The surface this binder covers is a patchwork of helix, strand and loop. A helical stretch rich in alanine and glycine runs beside a short hydrophobic strand, with polar and charged side chains around the edges. It belongs to a class II aldolase/adducin N-terminal domain-containing protein from Actinomycetota, and the binder is a 63-residue minibinder. Every structure and outcome here comes from a model's prediction, and none from an experiment.

The target sequence: MANENDPIGELVELSHWLGDPGRDLAILGEGNTSVSLAPGRLAVKASGAGLGKVGREHFVEVDPGRVLSILDRAEVRDEELAGHLAACRISGDRRPSIEVVLHALAVREAGAKFVAHAHPTVVNGVLCSDRADALVAGHLFPDQVVVLGRHPLLVPYAEPGLELARTVKAALAGHLASHGAPPKIVYLRNHGILVLGETATDVRQAVEMTVKVARILTAALAVGEPAYLTSDQADRIEGREDEHHRRSVLARQG

The starting binder: SDDDEERERLKRDVKEGIKYFEEQLEEAEKQGKNGYAAEYYKKNVENAKKYFRERFGDDDYEV

Here is the predicted structure of the unmutated complex.
Amino acid sequence: MANENDPIGELVELSHWLGDPGRDLAILGEGNTSVSLAPGRLAVKASGAGLGKVGREHFVEVDPGRVLSILDRAEVRDEELAGHLAACRISGDRRPSIEVVLHALAVREAGAKFVAHAHPTVVNGVLCSDRADALVAGHLFPDQVVVLGRHPLLVPYAEPGLELARTVKAALAGHLASHGAPPKIVYLRNHGILVLGETATDVRQAVEMTVKVARILTAALAVGEPAYLTSDQADRIEGREDEHHRRSVLARQG
Amino acid sequence: SDDDEERERLKRDVKEGIKYFEEQLEEAEKQGKNGYAAEYYKKNVENAKKYFRERFGDDDYEV
């Protein structure tokens, strides 16, 4: 069993899993991961480091609230953003990725503990097409609902950096208002995915299911049109998961 | 007070979220019969506006 008192160690393991070349989720220095250690402490993969080769030293700690304060400013130059992110560093001397703003949003606005950002090839194939909204138009099969929940979020293309961060912030606010719960999967058109979870295992499983969803959707689109579950069918699957969890908890107490 | 500031921040954020879903709905509707997510965005607009009315007591959704 993973040591729950070592969230950085779990983050390293998650990063290695994501960076395995055989999974085709990220190449070169792309992709990043984070874990919330405390309300004011977010550990995030430094820029330039490859996910498959990170150690503890490749994670920097930042104050996510201070990271997000840049969003209150109307005009921010690139060097101002970089300087701001460096000033938000609590520990470590490596440069935070500009994408740290997305992780800060996930933690502060959506309540995530572990966050992953990757570029899965099969998912991006759909996200780079005129059919990307099929990923959020419905649910293709029961295990999609079980693992990814009812409400994925699709964000339109925005230039990486503050434009993307502001777009994601607005989308998250609308999502939370509409559903009362954060998304487990955020699709970023023409870019990649952001996955939110309470544990590293939750994030890994959500990435696995997201890839499977994209493979199945692609196959469905090649054969014809997607035939989604109805809202009632998806509601019933979600309800079964809640009931199974509750019975599982009660059984352990007995 | 801090509660008043947080309420106003939340109100602004929800207005931005409603605007976001309205823009996505408009884009999906431009796709016609191929706008798979039009119903999804429409439901999200309706739900977010319902939340806004219940939470803030008015229907001024404009950013």
């Amino acid at each position: 069993m993973a040591n729950e008192n070592d969230p950085i160690g779990e983050l390293v393991e998650l990063s290695h899993w994501l960076g395995d070349p055989g999974r085709d989720l990220a190449i070169l220095g792309e992709g990043n991961t984070s874990v919330s250690l405390a309300p004011g402490r977010l550990a995030v993969k430094a820029s330039g480091a490859g996910l498959g080769k990170v150690g503890r030293e490749h994670f920097v700690e930042v104050d996510p609230g201070r990271v997000l304060s840049i969003l209150d400013r109307a005009e921010v130059r690139d060097e101002e953003l970089a300087g701001h992110l460096a000033a938000c560093r609590i520990s470590g001397d490596r440069r935070p990725s500009i994408e740290v703003v997305l992780h800060a949003l996930a933690v502060r606005e959506a309540g995530a503990k572990f966050v992953a950002h990757a570029h899965p090839t099969v998912v991006n194939g759909v996200l780079c097409s005129d059919r990307a909204d099929a990923l959020v138009a419905g649910h293709l099969f029961p295990d999609q609902v079980v693992v990814l929940g009812r409400h994925p979020l699709l964000v339109p293309y925005a230039e990486p950096g503050l434009e993307l961060a502001r777009t994601v912030k607005a989308a998250l606010a609308g999502h939370l208002a509409s559903h009362g719960a954060p998304p487990k999967i955020v699709y970023l058109r023409n870019h990649g995915i952001l996955v939110l979870g309470e544990t590293a295992t939750d994030v890994r499983q959500a990435v696995e299911m997201t890839v499977k969803v994209a493979r199945i959707l692609t196959a469905a689109l090649a054969v014809g049109e997607p035939a989604y579950l109805t809202s009632d069918q998806a509601d019933r699957i979600e309800g079964r998961e809640d009931e199974h969890h509750r019975r599982s908890v009660l059984a352990r107490q007995g | 007070s801090d509660d008043d500031e947080e309420r106003e921040r939340l109100k602004r954020d929800v207005k931005e979220g409603i605007k976001y879903f309205e823009e996505q709905l408009e884009e999906a509707e431009k796709q016609g019969k191929n706008g798979y997510a039009a119903e999804y965005y429409k439901k999200n607009v309706e739900n977010a506006k319902k939340y806004f009315r219940e939470r803030f007591g008015d229907d001024d959704y404009e950013v």

At the outset, the binder's first helix lays Y20 and F21 across the target's L153–P156 segment and its helix around A170–H175. The second helix reaches from the target's D133 to its A177 and S178. Each round makes a substitution in the parent, meaning the best design so far.

The first round is N47G, and predicted affinity improves. In the binder's second helix, N47 packs against the target's S178, whereas glycine only grazes A177 and S178. No new interaction explains the gain, though removing the side chain may let the helices settle together more comfortably. N47G joins the parent.

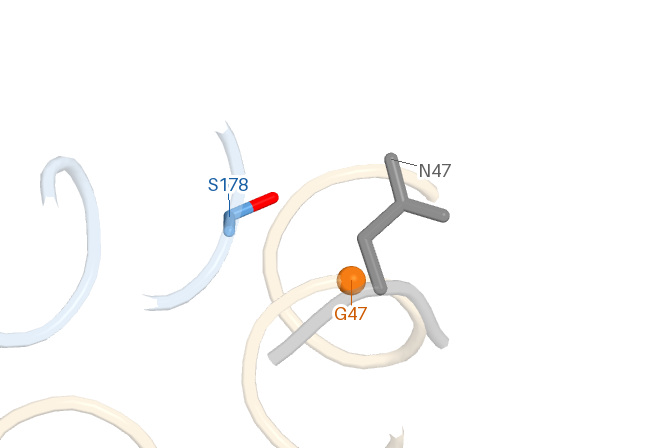
N47G beside the target's S178, with the old side chain in gray, the new one in orange and target residues in blue. Throughout, dashed lines are the polar contacts of just the one model drawn; some don't hold up in repeat predictions, and the text doesn't count them.

With Y51K, computed affinity falls sharply. Further along the same helix, tyrosine and lysine both pack on the target's A177, and the variant even adds a hydrogen bond from binder N44 to the backbone of target S178. The contacts alone don't explain the loss. A flexible, charged chain is plausibly a poor replacement for a flat ring over alanine's methyl group. The parent keeps Y51.

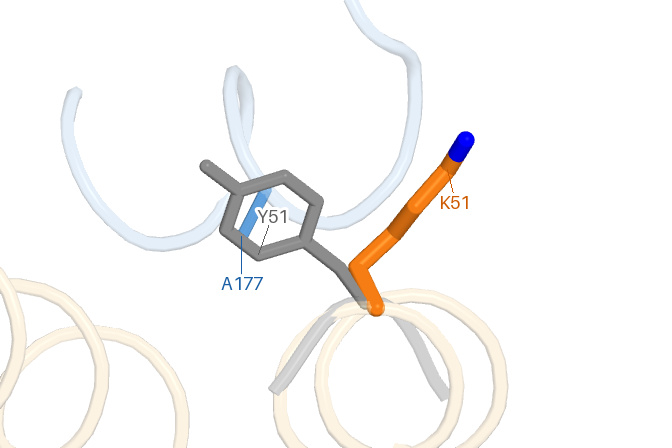
Y51K and the target's A177.

The binder bearing Q31K is predicted to hold the target about as tightly as the parent does. Q31, in the first helix, has no steady target contact. Lysine forms a salt bridge with the target's D133 but also comes near its positively charged R189, so attraction and repulsion may cancel. The substitution is left behind.

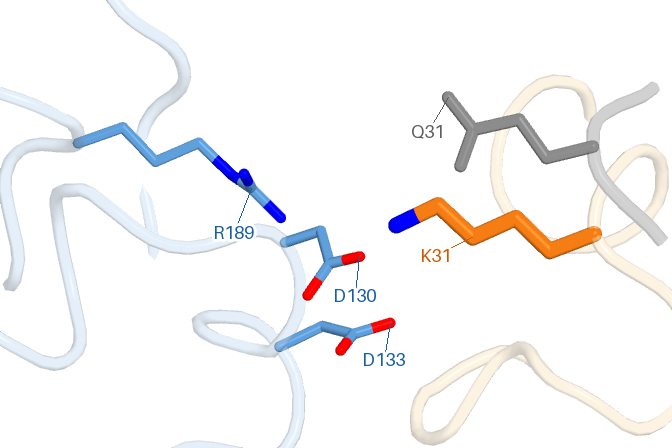
Q31K with the target's D130, D133 and R189.

Next is Y51F, and modelled binding stays put. Phenylalanine packs on the target's A177 as tyrosine does, while elsewhere the binder's K33 comes near the like charge of target R189. Read alongside Y51K, this suggests that the ring matters and its hydroxyl is dispensable. The parent is unchanged.

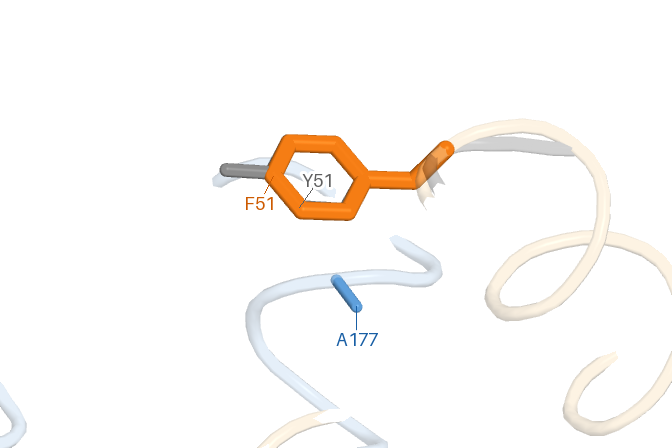
Y51F and the target's A177.

For A48H, predicted affinity is compromised. The alanine, in the second helix, only brushes the target's G174, A177 and S178. Histidine packs on G174 and hydrogen-bonds to the backbone of A170, but the whole binder shifts. Its E6 and R9 now meet the target's D72 and A74, with E6 and D72 pairing like charges. Binder D13 leaves target E109 and loses its salt bridge to K169, and binder V14 comes off target A177. The ring seems too bulky for the original fit, and A48 stays.

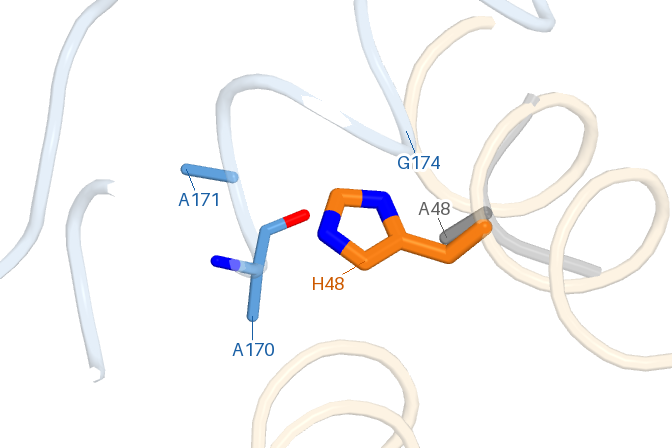
A48H with the target's A170, A171 and G174, the old binder laid onto the new pose.

The A38I variant's computed affinity increases. Neither alanine nor isoleucine makes steady contact with the target from this spot in the second helix. What changes is the binder's K33, which now packs on the target's D133 and forms a salt bridge with it, despite lying near R189. The larger hydrophobic side chain may firm up the binder locally and so help position K33. The parent now carries N47G/A38I.

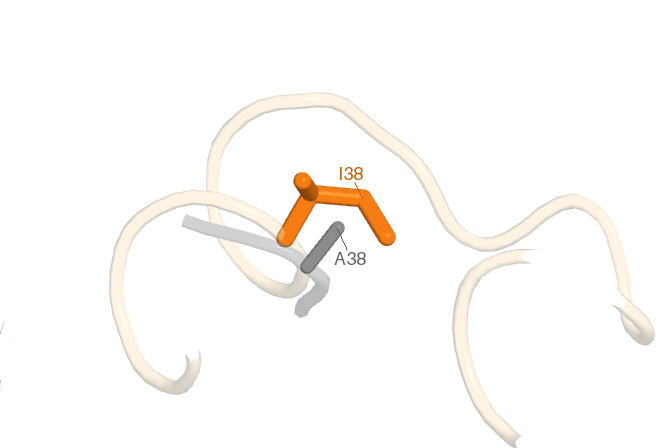
A38I, with no target residue close enough to be drawn.

Carrying A48D, the binder is expected to engage the target far less tightly than the parent. Alanine's light touch gives way to packing on the target's G174 and hydrogen bonds with S178, including its backbone. Binder N44 gains a backbone hydrogen bond with S178 as binder K43 loses one. Burying a carboxylate costs favorable interactions with water, which the new bonds may not repay. Since histidine also fares poorly here, the site probably has little room for anything large or polar. A48 is retained.

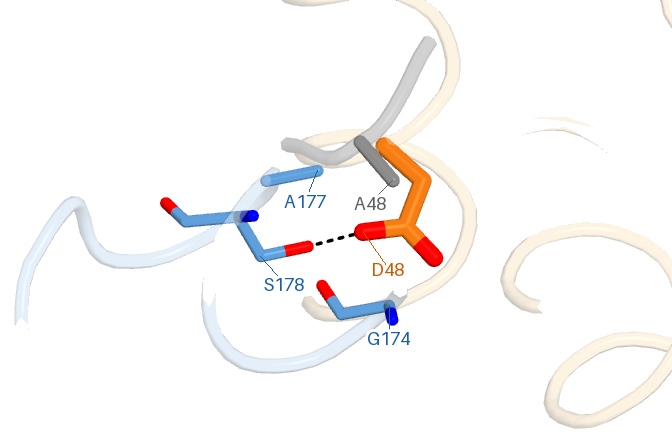
A48D with the target's G174, A177 and S178.

Under E16H, predicted binding holds level. Glutamate and histidine each just skim the target's A170 from the first helix, so this position appears too peripheral for the lost charge to matter. The parent keeps E16.

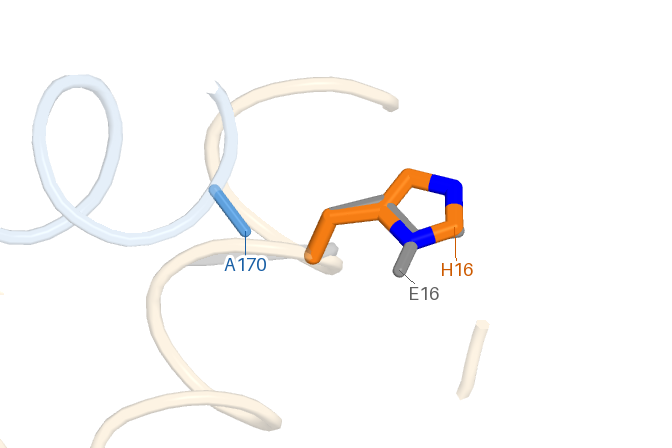
E16H and the target's A170.

Y36E leaves modelled affinity essentially unaltered. In the starting design, this second-helix tyrosine hydrogen-bonds to the target's R131 and E225, but in the current parent it packs on A137 and Y228. Glutamate keeps that packing, presumably through the carbon portion of its side chain, so a ring seems optional here. It is not carried forward.

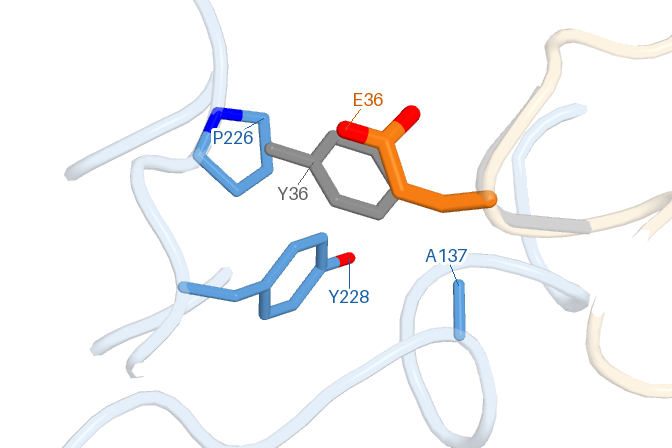
Y36E with the target's A137, P226 and Y228.

Y51F returns, now on the N47G/A38I parent, and computed affinity is maintained. Either ring packs on the target's A177, again suggesting that the hydroxyl adds little. Tyrosine remains.

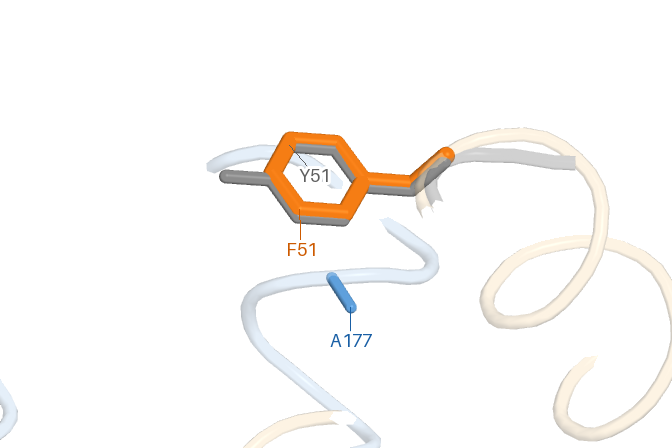
Y51F on the N47G/A38I parent, beside the target's A177.

With Y40R, the binder is predicted to grip the target less tightly than the parent does. From the second helix, Y40 packs on the target's V136 and hydrogen-bonds to the backbone of P152 and L154. Arginine loses all of this and brings its positive charge near the target's R150.

The neighbors rearrange as well. Binder F21 moves from target L153 to H175, binder Q24 trades packing on P156 for a hydrogen bond to the L154 backbone, and binder Y41 replaces A37 against target D133. The parent keeps its tyrosine.

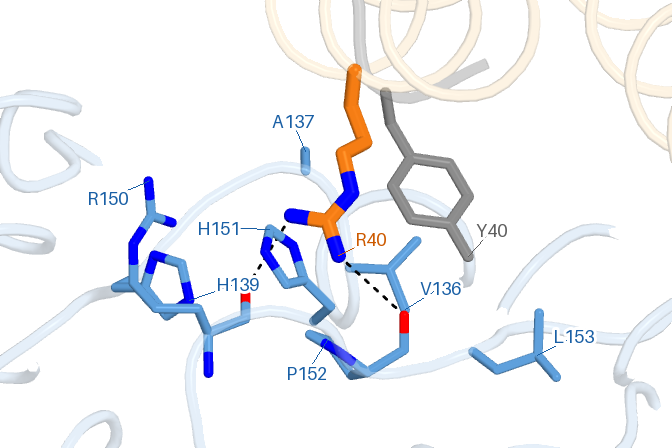
Y40R with the target's V136, A137, H139 and R150–L153.

After E62S, expected binding is much the same. The position lies in the loop at the binder's tail, where neither side chain makes steady target contact, so the interface has little to respond to. E62 stays.

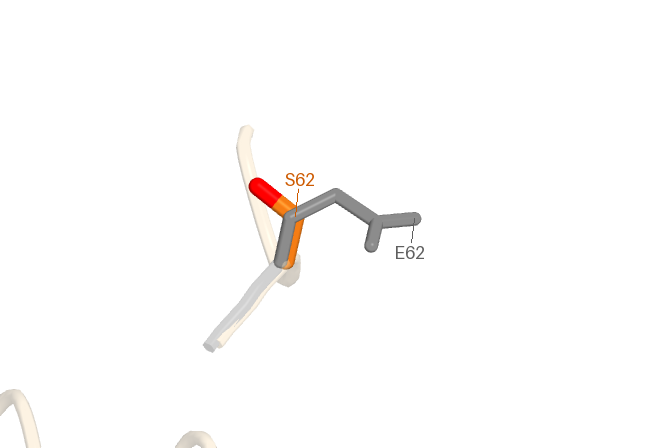
E62S, with no target residue near enough to show.

Predicted affinity is about unchanged for K43T. In the second helix, K43 makes a backbone hydrogen bond with the target's S178 and also hydrogen-bonds to S231. Threonine keeps the former and loses the latter, which suggests the S231 bond is worth little. The parent is left as it is.

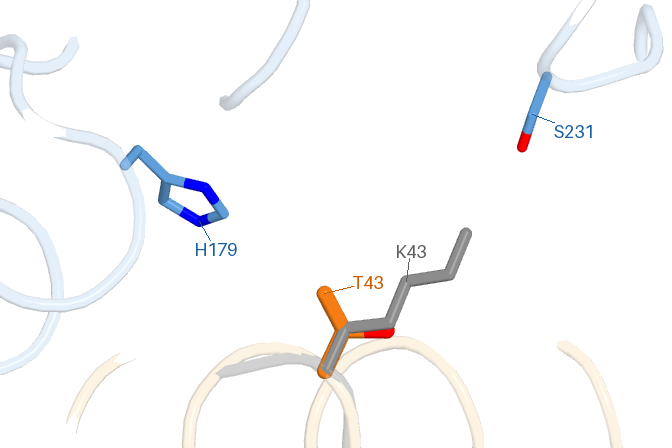
K43T with the target's H179 and S231.

The E23D variant's modelled affinity matches the parent's. The substitution shortens an acidic side chain in the first helix while keeping its charge, and neither version touches the target steadily. It is not adopted.

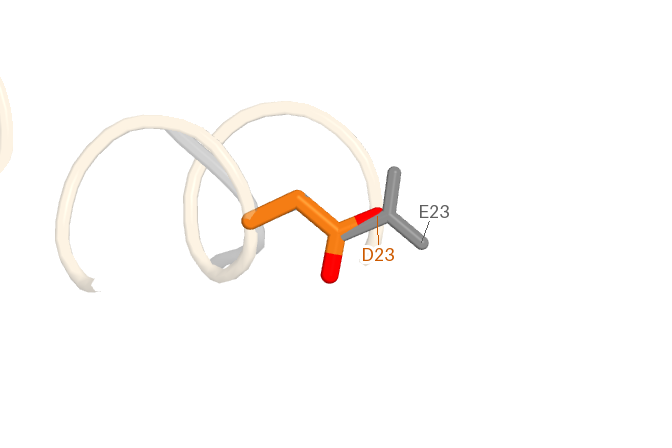
E23D, with no target residue within drawing range.

The binder bearing Y40Q is computed to bind more weakly than the parent. Glutamine only grazes the target's V136, A137 and H179, losing tyrosine's packing and its hydrogen bonds to the strand region's backbone. The binder's F21, Q24, A37 and Y41 rearrange just as they do with arginine. Because glutamine is neutral, repulsion cannot explain both results, and the likelier common cause is the missing tyrosine. Y40 stays.

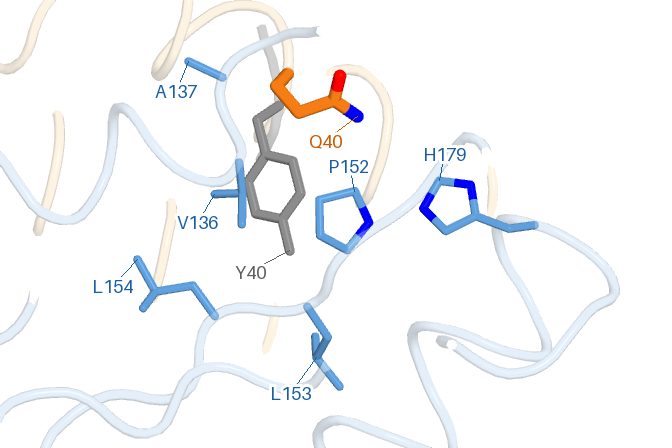
Y40Q with the target's V136, A137, P152–L154 and H179.

The best design overall is N47G/A38I. It is predicted to bind far better than the starting design, and its interface is modelled with confidence.

Its sequence: SDDDEERERLKRDVKEGIKYFEEQLEEAEKQGKNGYAIEYYKKNVEGAKKYFRERFGDDDYEV

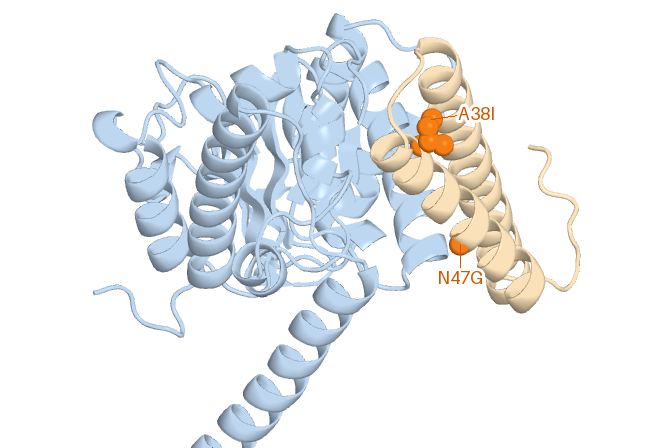
The final complex, with the target in pale blue, the binder in pale orange and the side chains that differ from the start as orange spheres.

For this target, the predictions favor aromatic side chains at selected spots and very small ones where the helices meet. Binder position 40 does best with tyrosine, whose ring covers the target's V136 while its hydroxyl can reach the backbone of P152 and L154. Position 51 needs a ring over the target's A177, and tyrosine or phenylalanine serves. Facing the target's G174–S178 stretch, glycine is preferred to asparagine at 47, and alanine is the best residue tried at 48. Isoleucine at 38 appears to help indirectly, accompanied by a salt bridge from binder K33 to target D133.

The modelled interface also rests on binder Y20 and F21 over the target's strand and helix, V14 on target A177, D13 paired with target K169 and N44 bonded to target H179, though none of these is varied here. Binder positions 16, 23, 31, 36, 43 and 62 tolerate the substitutions tried without gaining from them. The predictions argue against lysine at 51, arginine or glutamine at 40, and bulk or charge at 48, even when the new side chain adds hydrogen bonds.